Engineer: The target is molybdenum cofactor biosynthesis protein B.

Target sequence: MSVQEHKQEAPDIVRCKVITVSDTRTDETDKSGKLMISFLEEAGHHIAAYEIVKDEKDALQRSVLAGCMDEQTDAVLLNGGTGIADRDVTIEAITPLFSKELPGFGEIFRMLSYTEDIGSAAIMSRATAGVIQHTAVFSTPGSSGAVKLAMNKLIIPELAHVVREIRKDK

Starting minibinder: MRRRYYVRYYEDPAASFYIIETDDGDVDILVAARKGDSSRARYMLVDADGTARPFNTLEELDAELARLLQ

Computed backbone of the complex, before any changes:
């Protein structure tokens, strides 16, 4: 049974939808979305879908819900649209959709952003995570630095665990 | 007097979407209808406040829509 006891759970492969929120980026120019994808693939996860969505509440909600309604998608990861300008609507569009919120994600992201990246400007860094029914959802700022920080320190280390917890009693 | 509303329709590989807006602007509802067989909820309704609620049957969904649009 020794090596066969490694049949402890097979590696948890998470099937992810990546959404870049931008009025201006294209598939060719979306460095942050491609970076997010590369982190997921290097960790052994699958990209179920990739979409660039404008900074519009209805379009964002449809894209997120399409991921949640897709039985082949376990998690939705968004980057962009999290600033404090009028057109930055990602947080307002997705937070009401959560059945459960993960407030620690935004808290720790801002702490790390303060200490390792941008200092006191981190008070303007909006990031959130939660659960929509059976799907994990993470929202980060759209800069490459913010994506790298969130993916390296928070999302990649915990993604499979979060998805497992959502499914624990289902 | 009956409340009038318009329905806009969007397709996605995973779901059909219906946006329901009343003439007076008081109600703005998004409905997502899952495509294919699934053990998960067939419908999601997002009300004007942005709150998402799952429904398993069209009957349940229609009852709630009737309440919201009255």
């Amino acid at each position: 049974m020794s090596v066969q006891e490694h049949k402890q759970e097979a590696p948890d492969i998470v099937r992810c939808k990546v959404i870049t929120v931008s009025d201006t980026r294209t598939d060719e120019t979306d460095k942050s979305g491609k970076l997010m994808i590369s982190f997921l693939e290097e960790a052994g996860h699958h990209i179920a879908a990739y979409e660039i969505v404008k900074d519009e509440k209805d379009a964002l909600q449809r894209s997120v819900l399409a991921g949640c309604m897709d039985e082949q998608t376990d998690a939705v990861l968004l980057n962009g649209g999290t600033g404090i300008a009028d057109r930055d609507v990602t947080i307002e569009a997705i937070t009401p959709l959560f059945s459960k919120e993960l407030p620690g994600f935004g808290e720790i992201f801002r702490m790390l952003s303060y200490t390792e990246d941008i200092g006191s400007a981190a008070i303007m860094s909006r990031a959130t995570a939660g659960v929509i029914q059976h799907t994990a959802v993470f929202s980060t700022p759209g800069s490459s630095g913010a994506v790298k920080l969130a993916m390296n320190k928070l999302i990649i280390p915990e993604l499979a665990h979060v998805v497992r917890e959502i499914r624990k009693d289902k | 007097m009956r409340r009038r509303y318009y329905v806009r329709y969007y397709e996605d590989p995973a779901a059909s979407f219906y946006i329901i807006e009343t003439d007076d602007g008081d109600v703005d509802i998004l409905v997502a209808a899952r495509k294919g067989d699934s053990s998960r909820a067939r419908y999601m309704l997002v009300d004007a406040d942005g709150t998402a609620r799952p429904f398993n049957t069209l009957e349940e969904l229609d009852a709630e829509l009737a309440r919201l649009l009255q």

Analyst: Nothing here is measured; every structure and every effect on binding is a computed prediction.

Engineer: Assume F17Y is introduced into the binder. Is binding predicted to drop?

Analyst: Yes, it's predicted to drop. On strand 2, F17 rests against the target's helical R62, L65 and A66. Tyrosine keeps only A66, while binder I19 and L30 pick up R62 and L65, respectively. The added hydroxyl probably fits this largely nonpolar patch poorly. The starting design remains our reference.

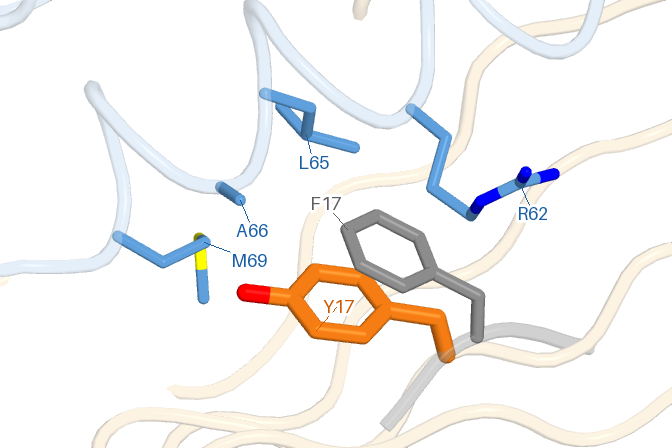
F17Y, with the old side chain in gray, the new in orange, and target R62, L65, A66 and M69 in blue. In every panel, a dashed line is a polar contact in that particular model; some don't hold up in repeat predictions, and the text doesn't count them.

Engineer: Tighter or looser binding after A52L?

Analyst: Tighter, by prediction. Alanine on strand 5 touches only target L97, whereas leucine also reaches Q133, plausibly filling spare room. Elsewhere, binder L30 meets target Q61, and binder R40 gains a salt bridge to target E71. This variant becomes the reference.

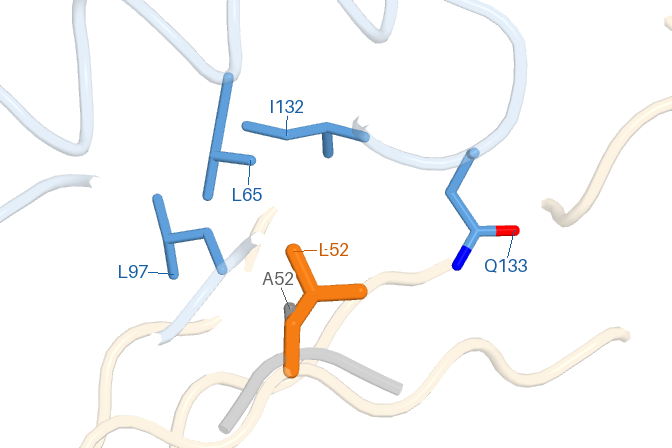
A52L beside target L65, L97, I132 and Q133.

Engineer: Could you say whether the binder attaches better after L30Y?

Analyst: No, it's predicted to attach far less well. L30, on strand 3, lies against target Q61 and R62. Tyrosine leaves both to touch and hydrogen-bond with target D58, which loses its contact with binder I19. The new bond apparently can't repay the lost packing.

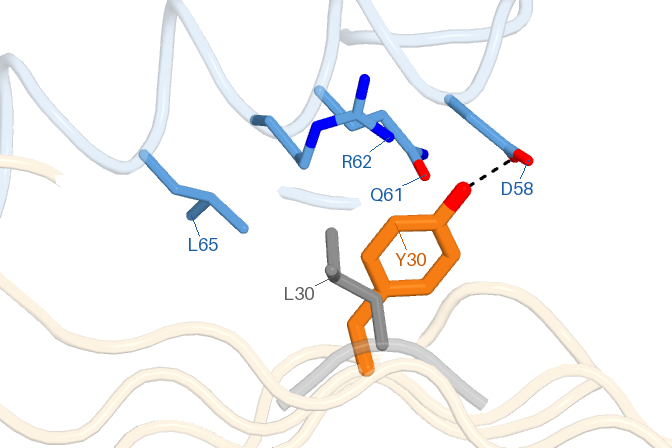
L30Y beside target D58, Q61, R62 and L65.

Engineer: Does L30Y together with A33I make it bind better?

Analyst: No, predicted binding is much worse. This time Y30 keeps target Q61 and R62 and bonds to the backbone of D58, but binder I19 again loses D58. Position 33, also on strand 3, only grazes target M69 either way. Both variants suggest that a ring at 30 crowds its surroundings.

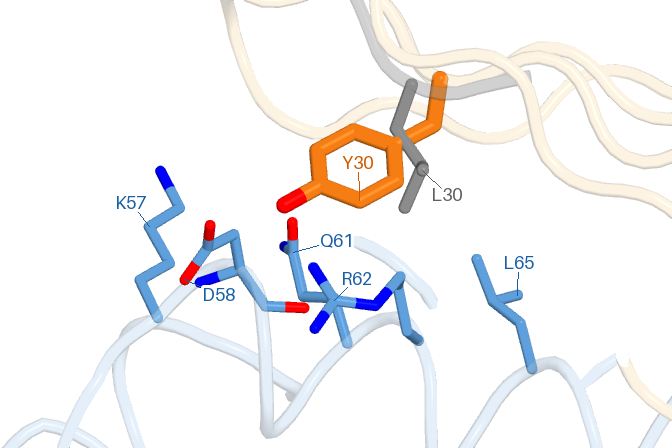
L30Y among target K57, D58, Q61, R62 and L65.

Engineer: Suppose R34T and R40N go in. Is binding predicted to fall?

Analyst: Yes, it's predicted to fall sharply. On strand 3, threonine still touches target M69 but lacks R34's hydrogen bond to its backbone, which binder R42 takes up. In the loop, asparagine gives up R40's contacts with target E71 and H134, salt bridge included, and binder S38 loses its bond to E71. The shorter side chains probably lack the reach, though the blame can't be divided.

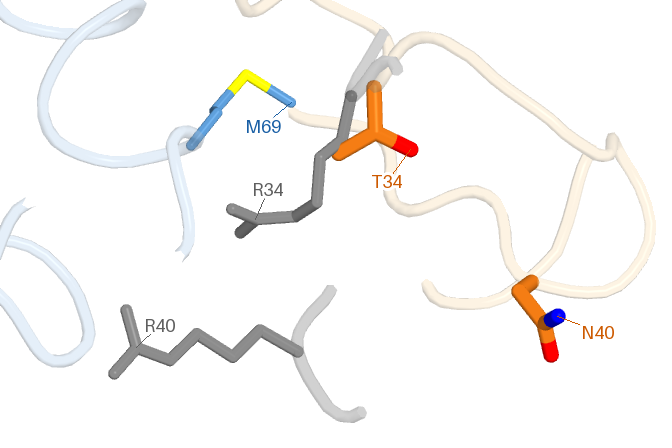
R34T and R40N near target M69, with the old binder laid onto the new pose.

Engineer: Tighter or looser with R34W and R42I?

Analyst: Much looser in the prediction, with no reliable placement of the binder. Tryptophan replaces the arginine that bonds to target M69's backbone, while R42, on strand 4, only brushes M69 in the reference. Losing that bond may matter, but there are no trustworthy new contacts to inspect.

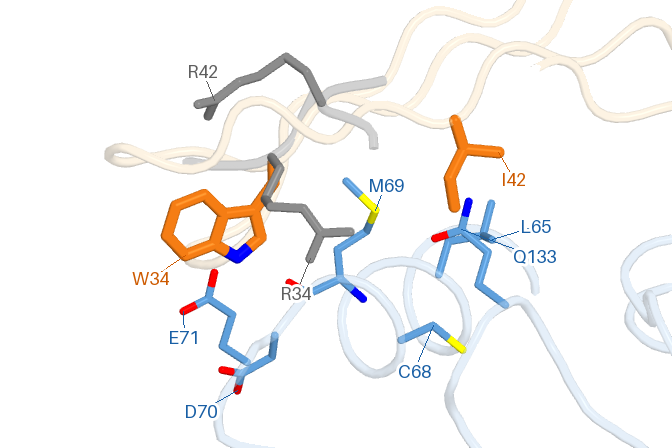
R34W and R42I with target L65, C68, M69, D70, E71 and Q133.

Engineer: Would the binder attach better after L30I and S38D?

Analyst: No, it's expected to attach less well. Isoleucine keeps target R62 and trades Q61 for D58. In the loop, S38's hydrogen bond to target E71 gives way to two neighboring negative charges, and binder R40 loses its salt bridge there. Repulsion is a plausible cause, though neither mutation is tested alone.

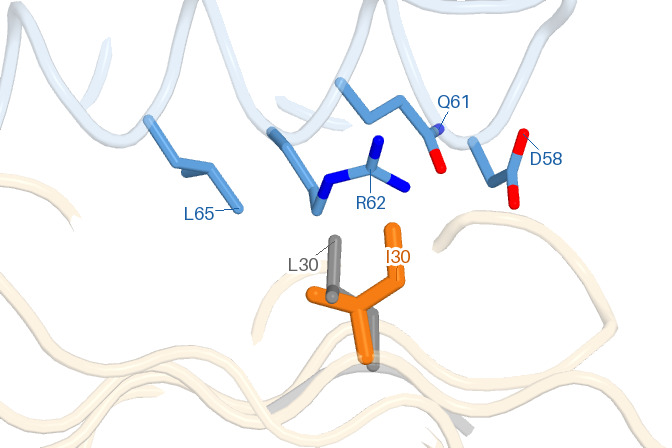
L30I beside target D58, Q61, R62 and L65.

Engineer: Quick question: do S38Q and S39R improve binding?

Analyst: No, computed binding is worse. In the reference, S38 bonds to target E71 and S39 skims it; neither replacement holds a steady contact. Binder R40 also lets go of target E71 and H134, so the larger side chains may unsettle the loop.

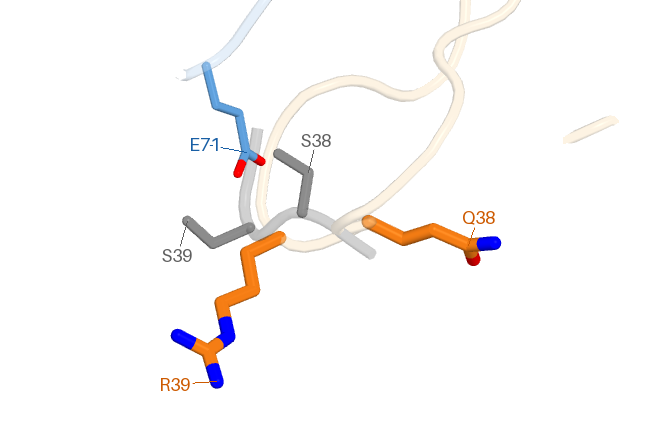
S38Q and S39R near target E71.

Engineer: Assume A14D and V46I are introduced. Is binding predicted to drop?

Analyst: Yes, a large drop is predicted. The binder's loop residue A14 nestles against target M69 and D70; aspartate loses M69 and sets a like charge beside D70. On strand 4, isoleucine adds target Q61 and L65 to valine's L97, but binder L30 loses Q61 and the R40 salt bridge goes. Repulsion, crowding or both could be responsible.

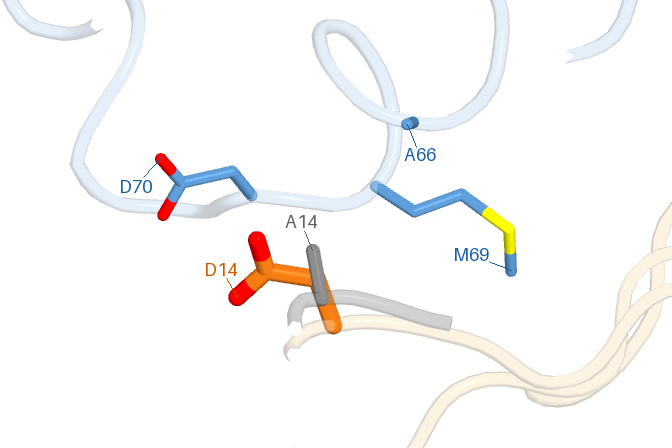
A14D beside target A66, M69 and D70.

Engineer: Tighter or looser binding after R34A and R42I?

Analyst: Far looser, by prediction, and the binder can't be placed with any certainty. Alanine's side chain can't supply R34's hydrogen bond to target M69's backbone, which may explain part of the loss. R42 hardly meets M69, but both variants carrying R42I lose their footing, so that mutation could contribute too.

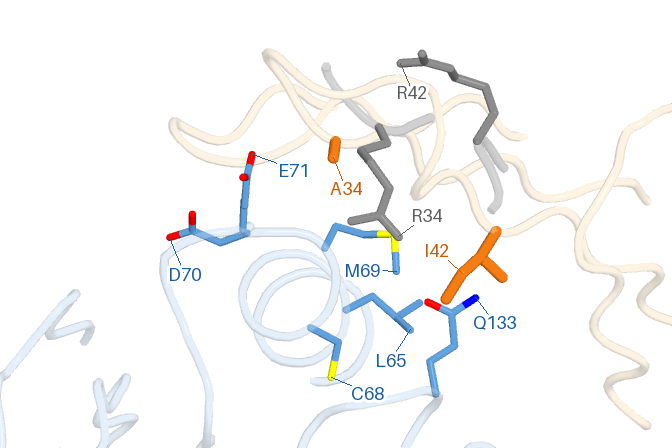
R34A and R42I with target L65, C68, M69, D70, E71 and Q133.

Engineer: Could you say whether the binder attaches better after R40S?

Analyst: No, it attaches less well, as modelled. Serine hardly reaches target E71 and H134, both of which arginine contacts. The mutation removes a positive charge near target R167, and binder R34 takes over the salt bridge to E71, but that seems not to replace R40's reach. Binder L52 also loses target Q133.

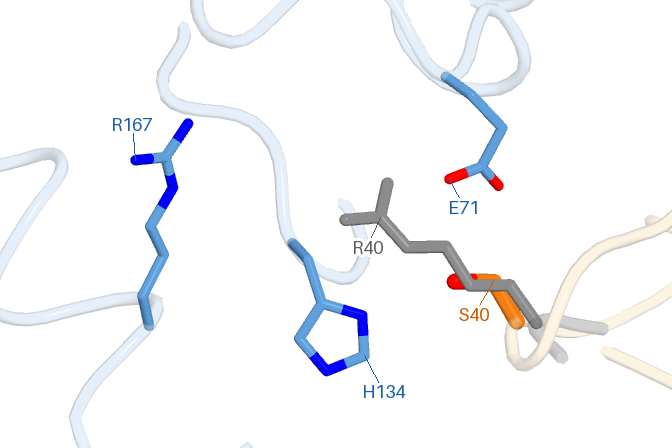
R40S with target E71, H134 and R167.

Engineer: Does D12P with F17Y improve binding?

Analyst: No, it's predicted to bind far less well, and no dependable bound arrangement emerges. In the reference, binder D12, on strand 1, shares target A66 with binder F17. Tyrosine is already unfavorable alone, and proline may additionally distort the strand, since it lacks a backbone amide hydrogen.

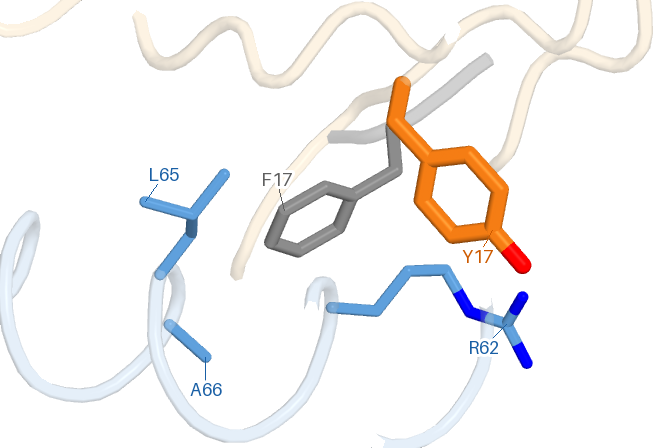
F17Y near target R62, L65 and A66, with the variant laid onto the earlier design's pose.

Engineer: Suppose D12N and F17E go in. Is binding predicted to fall?

Analyst: Yes, it's predicted to fall steeply. Asparagine scarcely meets target A66, and glutamate keeps R62 but abandons L65 and A66. A negative charge might seem suited to the target's arginine, but covering the nonpolar surface beside it probably matters more.

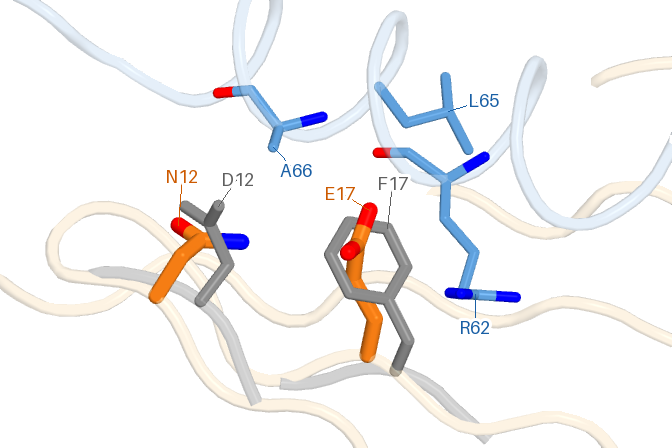
D12N and F17E beside target R62, L65 and A66.

Engineer: Tighter or looser with A15T and M44Q?

Analyst: Much looser in the prediction, which leaves the binder's position uncertain. A15 on strand 2 and M44 on strand 4 both touch target M69, and M44 also meets target Q133. Polar groups probably suit the surroundings of that target methionine poorly, though the two effects can't be separated.

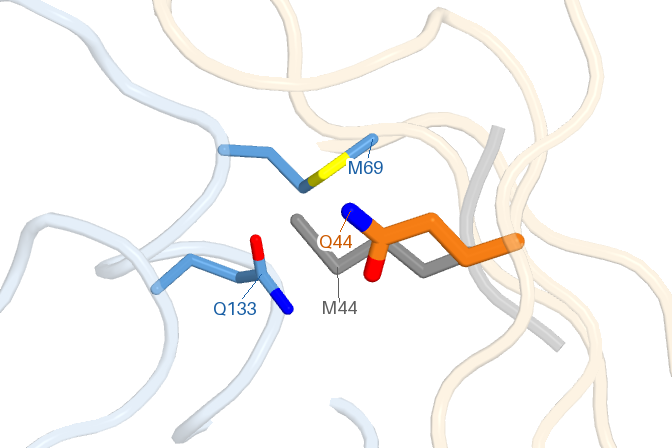
M44Q near target M69 and Q133, with the variant laid onto the earlier design's pose.

Engineer: Would the binder attach better after A32L and V46I?

Analyst: No, it's expected to attach far less well. On strand 3, position 32 keeps target M69; on strand 4, position 46 keeps target L97; and both now reach L65. However, binder L30 loses target Q61 and R62, and binder I19 loses target D58. The added bulk may prop the sheet away from the helix.

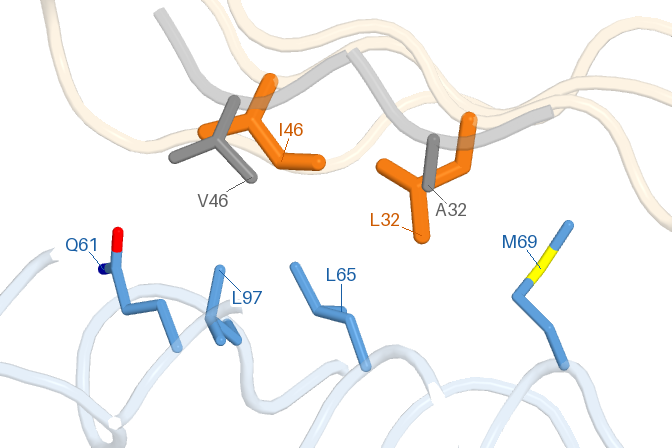
A32L and V46I among target Q61, L65, M69 and L97.

Engineer: Do Y10F and S39R make it bind better?

Analyst: No, computed binding stays about the same. On strand 1, either ring leans on target R62, so the hydroxyl looks dispensable. Position 39 still only skims target E71, which hints that S38Q is the costlier half of the earlier loop pair. Neither mutation is kept.

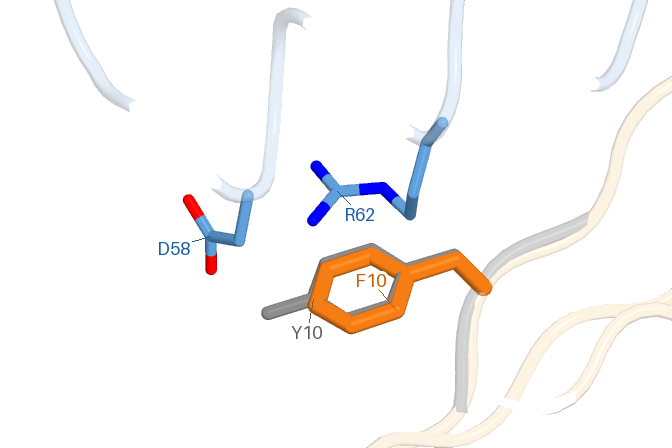
Y10F beside target D58 and R62.

Engineer: Assume A41P is introduced. Is binding predicted to drop?

Analyst: No, it's predicted to stay roughly level. This loop position remains marginal to the interface, but its neighbors rearrange. Binder S39 bonds to target E71 and binder R40 to target C68's backbone, while R40 leaves target H134, and target M69 loses binder A15's contact and R34's bond. Gains and losses seem to cancel, and the reference stands.

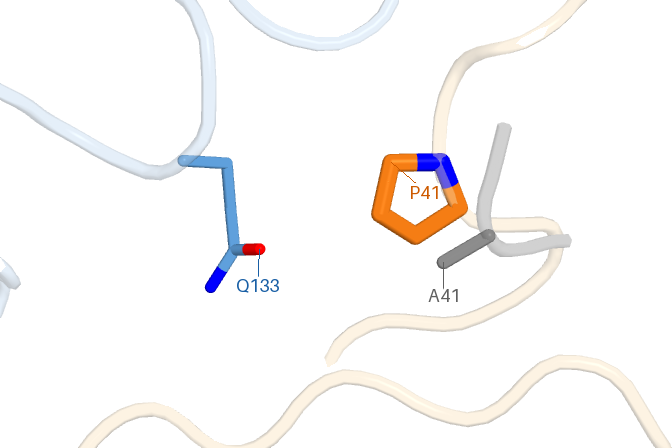
A41P near target Q133.

Engineer: Tighter or looser after G50W?

Analyst: Much looser, as modelled, with no credible docked structure. G50, on strand 5, lightly brushes target P96 and L97. Tryptophan may not fit there, or the backbone may need glycine's flexibility; the contacts can't settle it.

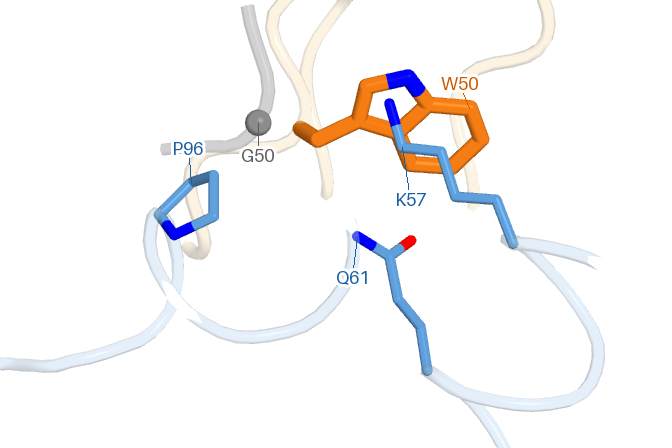
G50W near target K57, Q61 and P96, with the variant laid onto the earlier design's pose.

Engineer: Could you say whether the binder attaches better after M44L and A48P?

Analyst: Yes, it's predicted to attach better. Leucine keeps methionine's contacts with target M69 and Q133, and loop position 48 has no lasting target contact before or after. Binder L52 gains target L65, while binder P54 loses target Q133. The contacts explain little, though a less flexible side chain or a stiffer loop could help. Both mutations enter the reference.

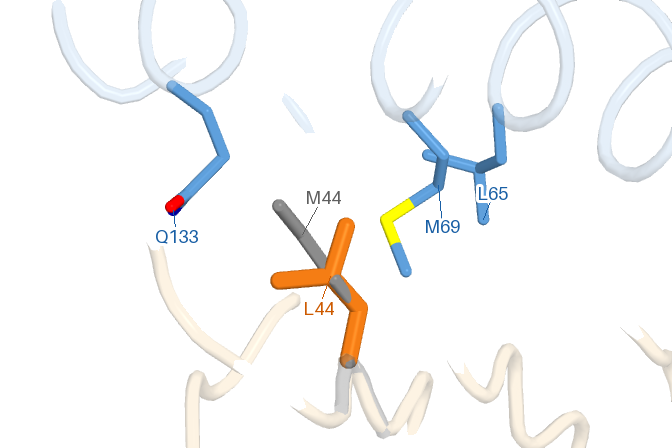
M44L beside target L65, M69 and Q133.

Engineer: Which design comes out best overall?

Analyst: The one carrying M44L, A48P and A52L, which is predicted to bind far better than the start, with a confidently modelled interface.

Its sequence: MRRRYYVRYYEDPAASFYIIETDDGDVDILVAARKGDSSRARYLLVDPDGTLRPFNTLEELDAELARLLQ

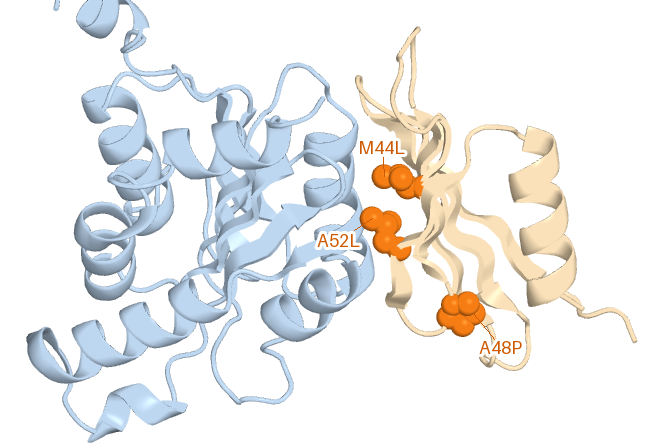
The final complex, with the target pale blue, the binder pale orange, and side chains that differ from the start as orange spheres.

Engineer: So what does this target want from a binder?

Analyst: The predictions favor a closely fitted, mostly nonpolar sheet over target R62, L65, A66, M69 and L97. On the binder, that means phenylalanine at 17, leucine at 30 and 52, and an aromatic ring at 10. Leucine at 44 is favored in company with proline at 48. Small residues at 14, 15 and 32 and valine at 46 look preferable, though that evidence comes from paired mutations.

At the polar edge, they favor binder R34 bonding to target M69's backbone, binder S38 bonding to target E71, and binder R40 reaching target E71 and H134. They disfavor acids beside target D70 or E71, polar replacements in the nonpolar patch, shorter side chains at 34 and 40, and large rings at 30 or 50. Extra bulk appears to help predicted binding only where it leaves the neighboring contacts in place.